Tuning a minibinder against a PemK/MazF family toxin

The binder covers a patch of strands and loops on a bacterial PemK/MazF family toxin from a type II toxin-antitoxin system. This surface combines hydrophobic side chains, exposed backbone and several arginines.

Target sequence: MTTEPGQVYLVDLGLAAKIRPMVVVSRKDANAPRALAVCAPMTTASRGSRYEIPVGRPGFLREQSFVNLQGLQSIQYHELKRMIGRLPDKEMQEVRRGLEWVFGLAGAKA

Starting binder, 86 residues: PTEEEKEAERRADAKMTELWGKIYALNQLVIAGGDKKEAMKMANELEKEMLEAKKVFEKMGSEEKIQEVEFALSAPDNLKKKIEAM

Modelled complex:
């Protein structure tokens, strides 16, 4: 399995965790050494912070949605239950800019 | 779980795969600026299919599939709004 940035999955973390949409933010790599994807949750709740990237109302989501970069985590491939859509390149560009800020990348133009 | 429960779960998974494929197809039609009347018909049929699937999943007691179909049910409504704006 090879994930691509912008893919949106329903993710099941098991136990009492609710099924939730998450967007893949890690690069495509067919030779990745582990069955993991780096993902950020999608939410309808925004606190107006720089961590929450607005992505409009994708057809596969019910309301105005944000990518919450503060919730960034590694997801095992078997926890990616179903691909439900993909964010357009324009929104993914904003997500990537947000990640540069989150990580404090000095090479990224501020 | 019994063999009957495993088979019902496989059918429920296959049904959700089918429904997500239909959401994708409808979204592509809306993006491409297709026939408004046909898109609205597809959205209404899709919502009906999801409600029927939800009834089946509720009888099964599958919390996972109930949550998934309830999540998916927002898509026809959102797409109808986009279709009306076409």
């Amino acid at each position: 399995m090879t994930t691509e940035p912008g893919q949106v999955y329903l993710v099941d973390l098991g136990l009492a965790a609710k099924i939730r949409p998450m967007v893949v933010v890690s690069r495509k790599d067919a030779n990745a050494p582990r069955a993991l994807a780096v993902c950020a949750p999608m939410t309808t709740a925004s606190r107006g912070s720089r961590y929450e990237i607005p992505v409009g109302r994708p057809g596969f989501l019910r309301e105005q949605s944000f990518v919450n970069l503060q919730g960034l985590q590694s997801i095992q491939y078997h926890e990616l239950k179903r691909m439900i859509g993909r964010l357009p390149d324009k929104e993914m560009q904003e997500v990537r800019r947000g990640l540069e800020w989150v990580f404090g990348l000095a090479g990224a133009k501020a | 779980p019994t063999e009957e429960e495993k088979e019902a779960e496989r059918r429920a998974d296959a049904k959700m795969t089918e429904l997500w494929g239909k959401i994708y197809a409808l979204n592509q039609l809306v993006i491409a600026g297709g026939d408004k009347k046909e898109a609205m018909k597809m959205a209404n049929e899709l919502e009906k299919e999801m409600l029927e699937a939800k009834k089946v999943f509720e009888k099964m007691g599958s919390e996972e599939k109930i949550q998934e179909v309830e999540f998916a049910l927002s898509a026809p409504d959102n797409l109808k709004k986009k279709i009306e704006a076409m």

The binder meets the target with helices 1 and 3. Each mutant is made from the running best and compared with it, and its mutations carry forward only where stated. All structures and binding effects here are computed estimates that experiments would have to confirm.

Q: Binder W20, in helix 1, rests against target L10, R82 and I84, while binder E64, in helix 3, lies near the similarly charged target D12. What follows from W to H at position 20 with E to D at position 64?

A: The modelled interface deteriorates, and the binder cannot be placed reliably. Losing the broad tryptophan ring may matter, but this mutant does not separate the mutations.

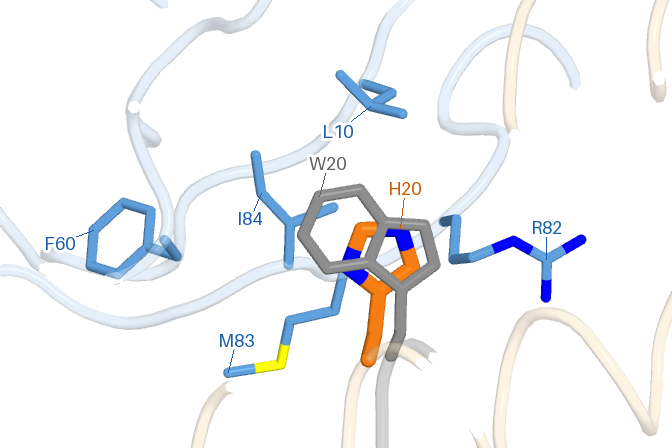
W to H at position 20, with the old side chain gray, the new one orange, and target residues including L10, R82 and I84 blue. Only one of the repeated predictions is pictured each time, with dashes for its possible hydrogen bonds; a bond that most other predictions lack is treated as absent in the text.

Q: Binder D13, in helix 1, forms a salt bridge with target R82. How does D to E at position 13 fare alongside W to Y at position 20?

A: The modelled interface deteriorates, leaving the pose uncertain. Either the longer acid or the smaller ring could disturb the fit around target R82.

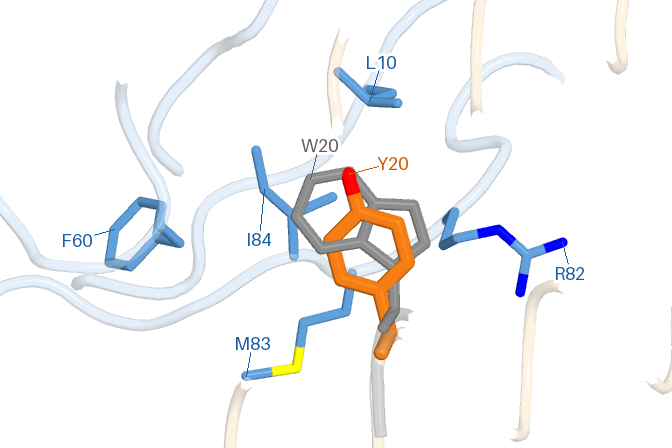
W to Y at position 20, beside target L10, R82 and I84.

Q: What about W to M at position 20 alone, facing target L10, R82 and I84?

A: Again the modelled interface deteriorates, with no dependable pose. This isolates position 20 and suggests that a flexible hydrophobic chain cannot replace tryptophan's large, flat surface.

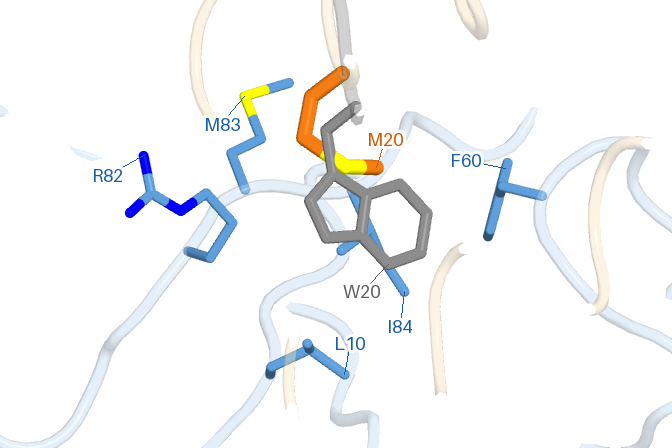
W to M at position 20, beside target L10, R82 and I84.

Q: Binder E68, in helix 3, touches target L10 and forms a salt bridge with target R82. What does E to R at position 68 do?

A: The modelled interface deteriorates. No clear placement emerges, but reversing the charge probably turns attraction into repulsion.

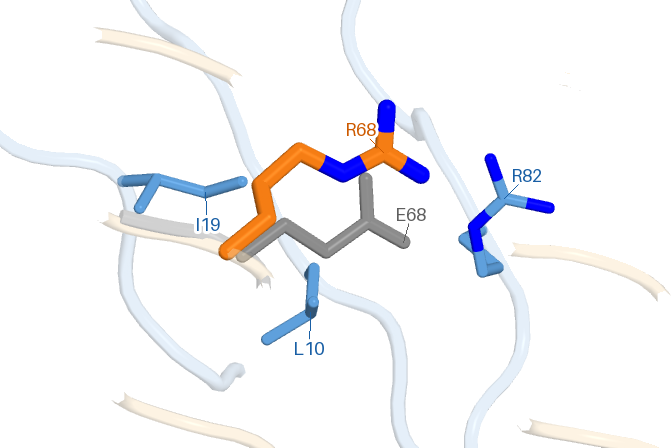
E to R at position 68, overlaid on the earlier pose near target L10, I19 and R82.

Q: Binder K82, in helix 3, hydrogen-bonds to the backbone of target R57. What happens with K to R at position 82?

A: The modelled interface is essentially unchanged. The arginine lies against target R57, bringing like charges together, and the backbone bond disappears. Added packing may offset those costs.

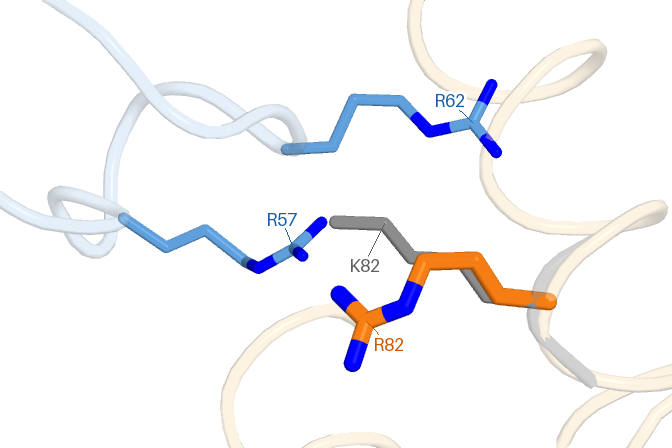
K to R at position 82 near target R57 and R62, with the old binder overlaid on the new pose.

Q: How does E to Y at position 68 fare, replacing the acid that meets target L10 and R82?

A: The modelled interface deteriorates, and the pose is unresolved. Tyrosine and arginine both remove the negative charge, so the salt bridge appears important.

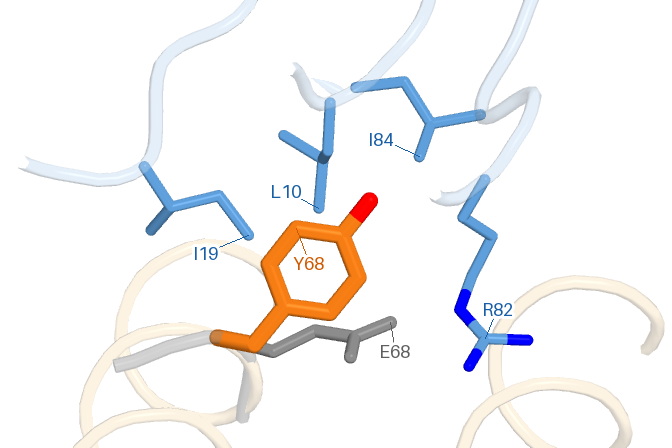
E to Y at position 68, overlaid on the earlier pose near target L10 and R82.

Q: Binder M16, in helix 1, grazes target R82, and binder L79, in helix 3, sits against target G59. What of M to Q at position 16 with L to A at position 79?

A: With this pair the modelled interface deteriorates, yielding no trustworthy pose. Both mutations remove hydrophobic surface, and either could be responsible.

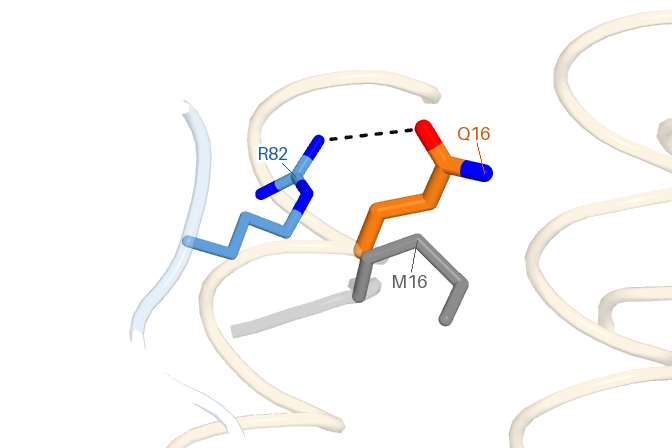
M to Q at position 16, beside target R82.

Q: Binder F71, in helix 3, nestles among target L10, P21, L61 and I84. What if F to Y at position 71 accompanies M to Q at position 16?

A: The modelled interface deteriorates, and placement is uncertain. A hydroxyl may suit this hydrophobic pocket poorly, though the glutamine could also be the cause.

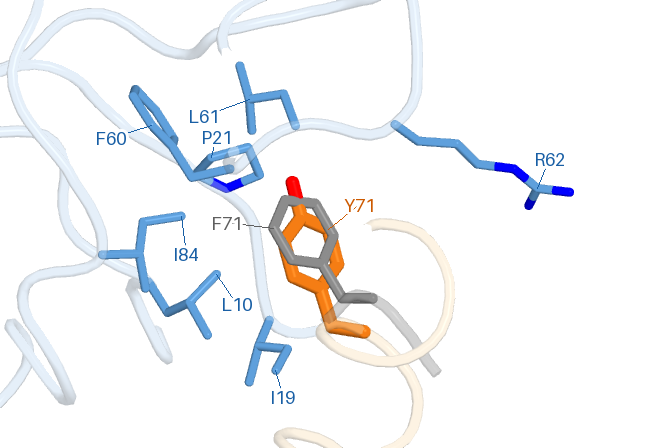
F to Y at position 71, among target L10, P21, L61 and I84.

Q: In helix 3, binder K65 lies near the positive target R82, while binder Q67 touches target I19 and hydrogen-bonds to its backbone. What comes of K to F at position 65 with Q to D at position 67?

A: The modelled interface improves, and this mutant becomes the running best. Binder F65 only brushes target R82, and binder D67 forms a salt bridge with target K18. Relieved repulsion and new attraction may both contribute.

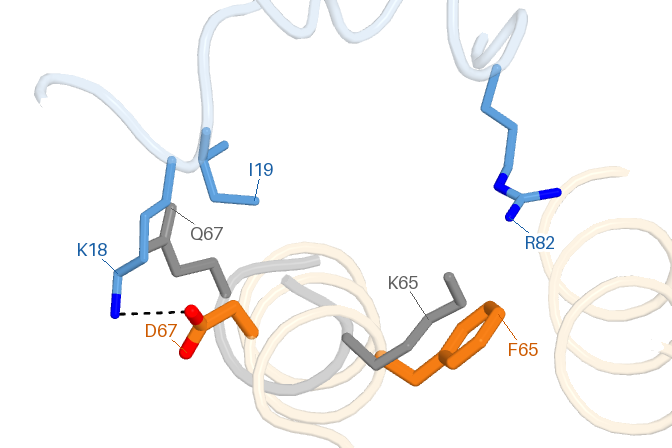
Q to D at position 67 and K to F at position 65, near target K18, I19 and R82.

Q: Binder E64 still sits near target D12. What does E to D at position 64 do alone?

A: The modelled interface holds steady. The shorter acid makes no consistent target contact, suggesting that the nearby like charge costs little.

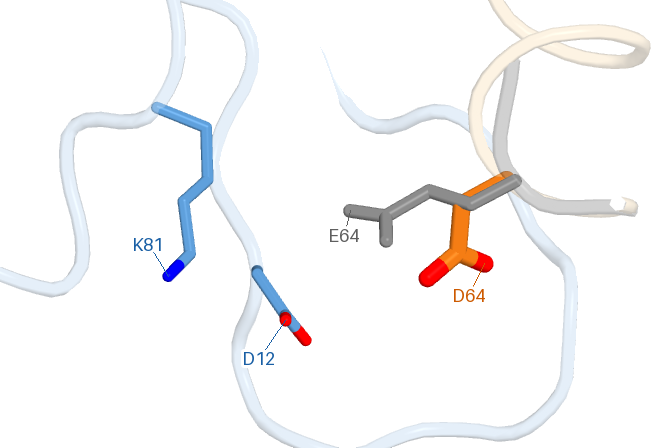
E to D at position 64, near target D12 and K81.

Q: Binder D67 pairs with target K18, and binder N78, in helix 3, hydrogen-bonds to target L61's backbone and touches target R62. How about D to P at position 67 with N to D at position 78?

A: The modelled interface deteriorates sharply, without a credible pose. Proline removes the charge and may distort the helix, while an aspartate side chain cannot donate hydrogen bonds as asparagine does.

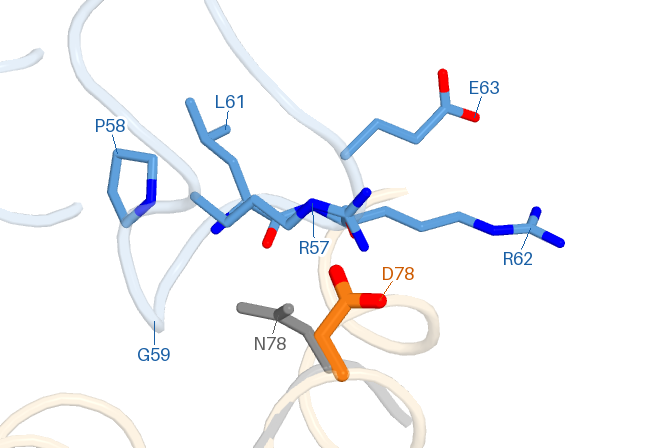
N to D at position 78, overlaid on the earlier pose near target P58, L61 and R62.

Q: Binder N27, in helix 1, just reaches target G59. What follows from N to R at position 27?

A: The modelled interface deteriorates greatly, and the binder has no clear position. A long, positive side chain may crowd this loop or repel its arginines.

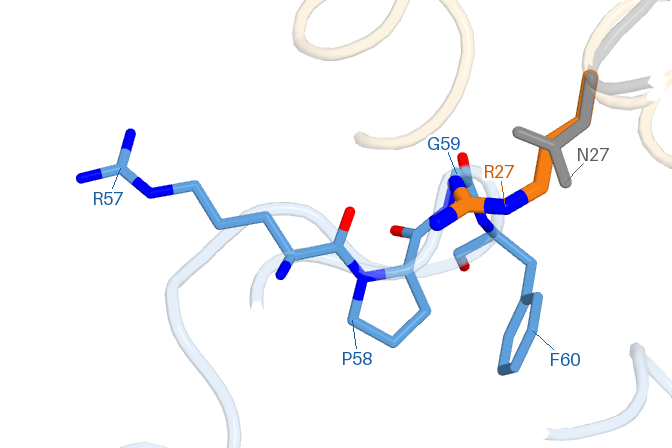
N to R at position 27, overlaid on the earlier pose near target R57, G59 and F60.

Q: Binder M16 now rests on target R82, and binder D67 pairs with target K18. What about M to W at position 16 with D to W at position 67?

A: The modelled interface deteriorates severely, with no settled pose. Excess bulk at either site, or the lost salt bridge, could explain it.

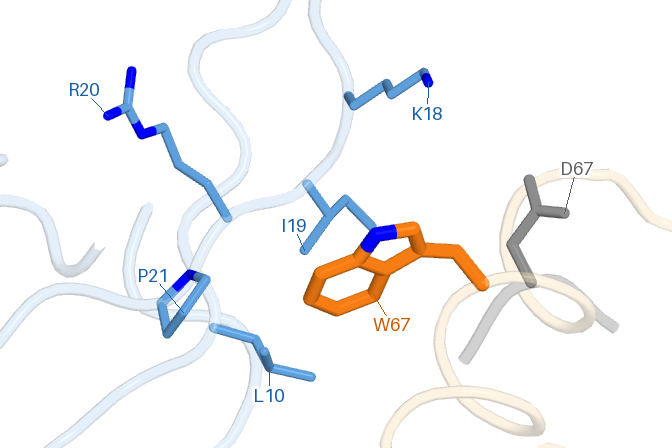
D to W at position 67, near target K18, I19 and P21.

Q: Binder F71 contacts target L10, I19, P21 and L61, and binder S74, in helix 3, leans on target R62. How does F to N at position 71 fare with S to G at position 74?

A: The modelled interface stays about level. Both new residues only skim the target, while binder E70 gains a backbone hydrogen bond with target R62. A loss and a gain may be cancelling.

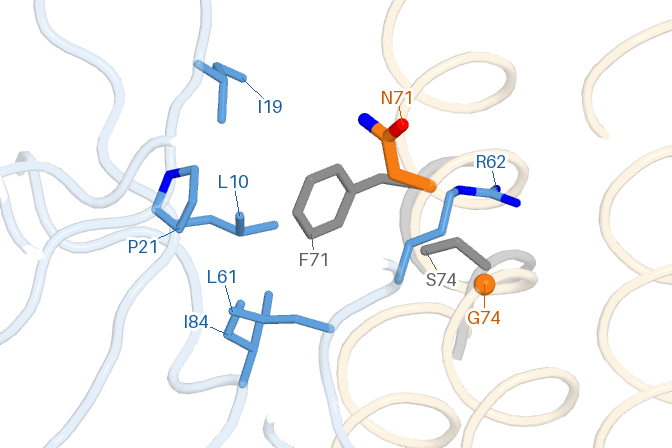
F to N at position 71 and S to G at position 74, near target L10, L61 and R62.

Q: Binder D77 and K81, in helix 3, make no consistent target contact. What happens with D to E at position 77 and K to E at position 81?

A: The modelled interface improves greatly, giving a new running best. Salt bridges join binder E77 to target R62 and binder E81 to target R57, which also gains a hydrogen bond with binder N78. Longer reach and reversed charge probably suit this positive loop, though their shares are unknown.

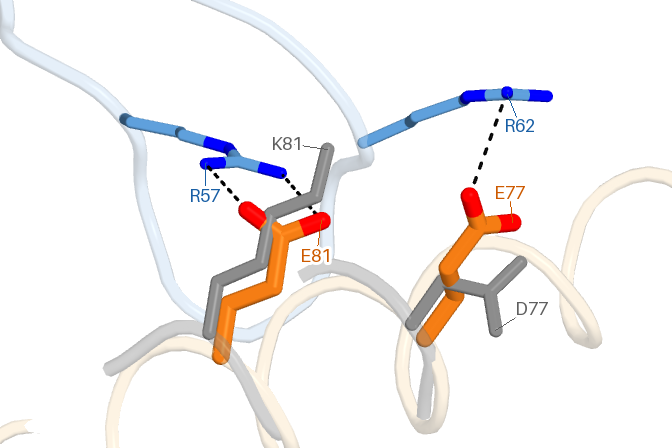
K to E at position 81 and D to E at position 77, beside target R57 and R62.

Q: Binder M16 now has only glancing contact with target R82. What does M to Y at position 16 do?

A: The modelled interface deteriorates sharply, and the pose becomes unreliable. The light contact does not explain this, though a rigid ring might upset the binder's own packing.

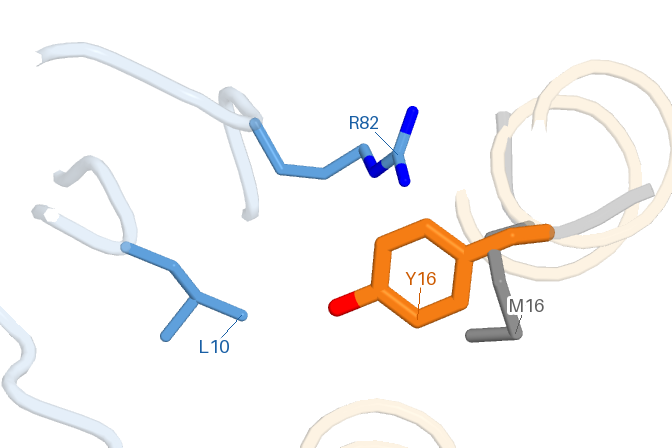
M to Y at position 16, overlaid on the earlier pose near target L10 and R82.

Q: Binder S74 still leans on target R62. What about S to G at position 74 alone?

A: The modelled interface improves greatly, and this mutant becomes the running best. The glycine hardly meets the target, but target R62 gains a backbone hydrogen bond with binder E70 and packing with binder E77, while binder N27 settles against target G59. Removing the side chain probably makes room for the arginine. In the earlier pair, losing binder F71 may mask this benefit.

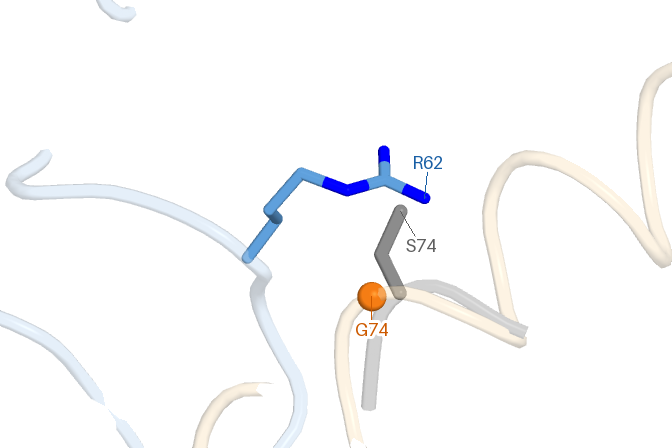
S to G at position 74, beside target R62.

Q: Binder F65 brushes target R82, and binder N78 hydrogen-bonds to the backbone of target R57, P58 and L61 and to R57's side chain. What comes of F to D at position 65 with N to Q at position 78?

A: The modelled interface deteriorates. Binder D65 has no lasting contact, binder Q78 keeps the backbone bonds but loses the side-chain one, and binder E77 loses its packing against target R62. The longer amide may fit less neatly, but neither mutation is tested alone.

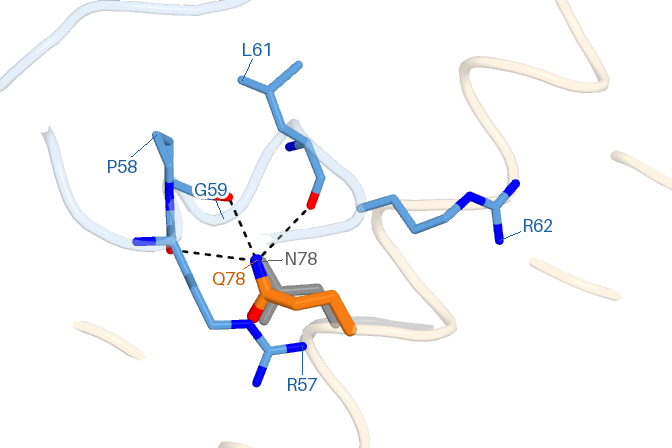
N to Q at position 78, near target R57, P58, L61 and R62.

The best design overall carries F65, D67, G74, E77 and E81, and its modelled interface is far better than that of the start.

Final sequence: PTEEEKEAERRADAKMTELWGKIYALNQLVIAGGDKKEAMKMANELEKEMLEAKKVFEKMGSEEFIDEVEFALGAPENLKEKIEAM

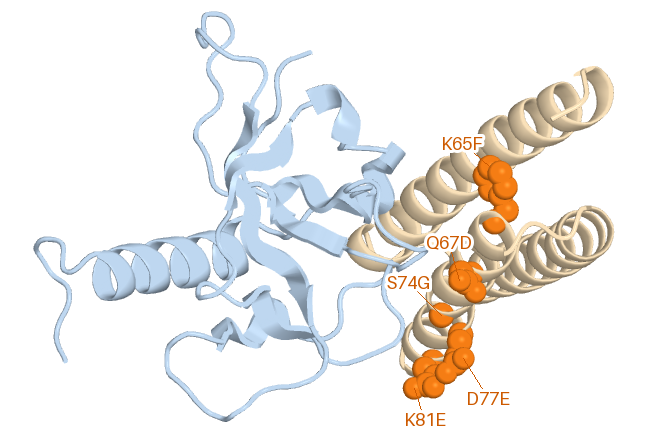
The final complex, with the target pale blue, the binder pale orange and side chains that differ from the start as orange spheres.

Over the target's strands, the predictions favor large aromatic side chains, with binder W20 against target R82 and I84 and probably binder F71 against target L10 and P21. They also favor acids facing the target's arginines: binder D13 and E68 for R82, E77 for R62, and E81 for R57. Along the target loop, they favor glycine at binder position 74 and, less certainly, asparagine at 78. Binder F65 and D67 help as a pair, although in the final model D67 rests on target I19 without its earlier salt bridge. The predictions argue against smaller side chains at binder position 20, losing the acid at 68, arginine at 27 and an aromatic ring at 16.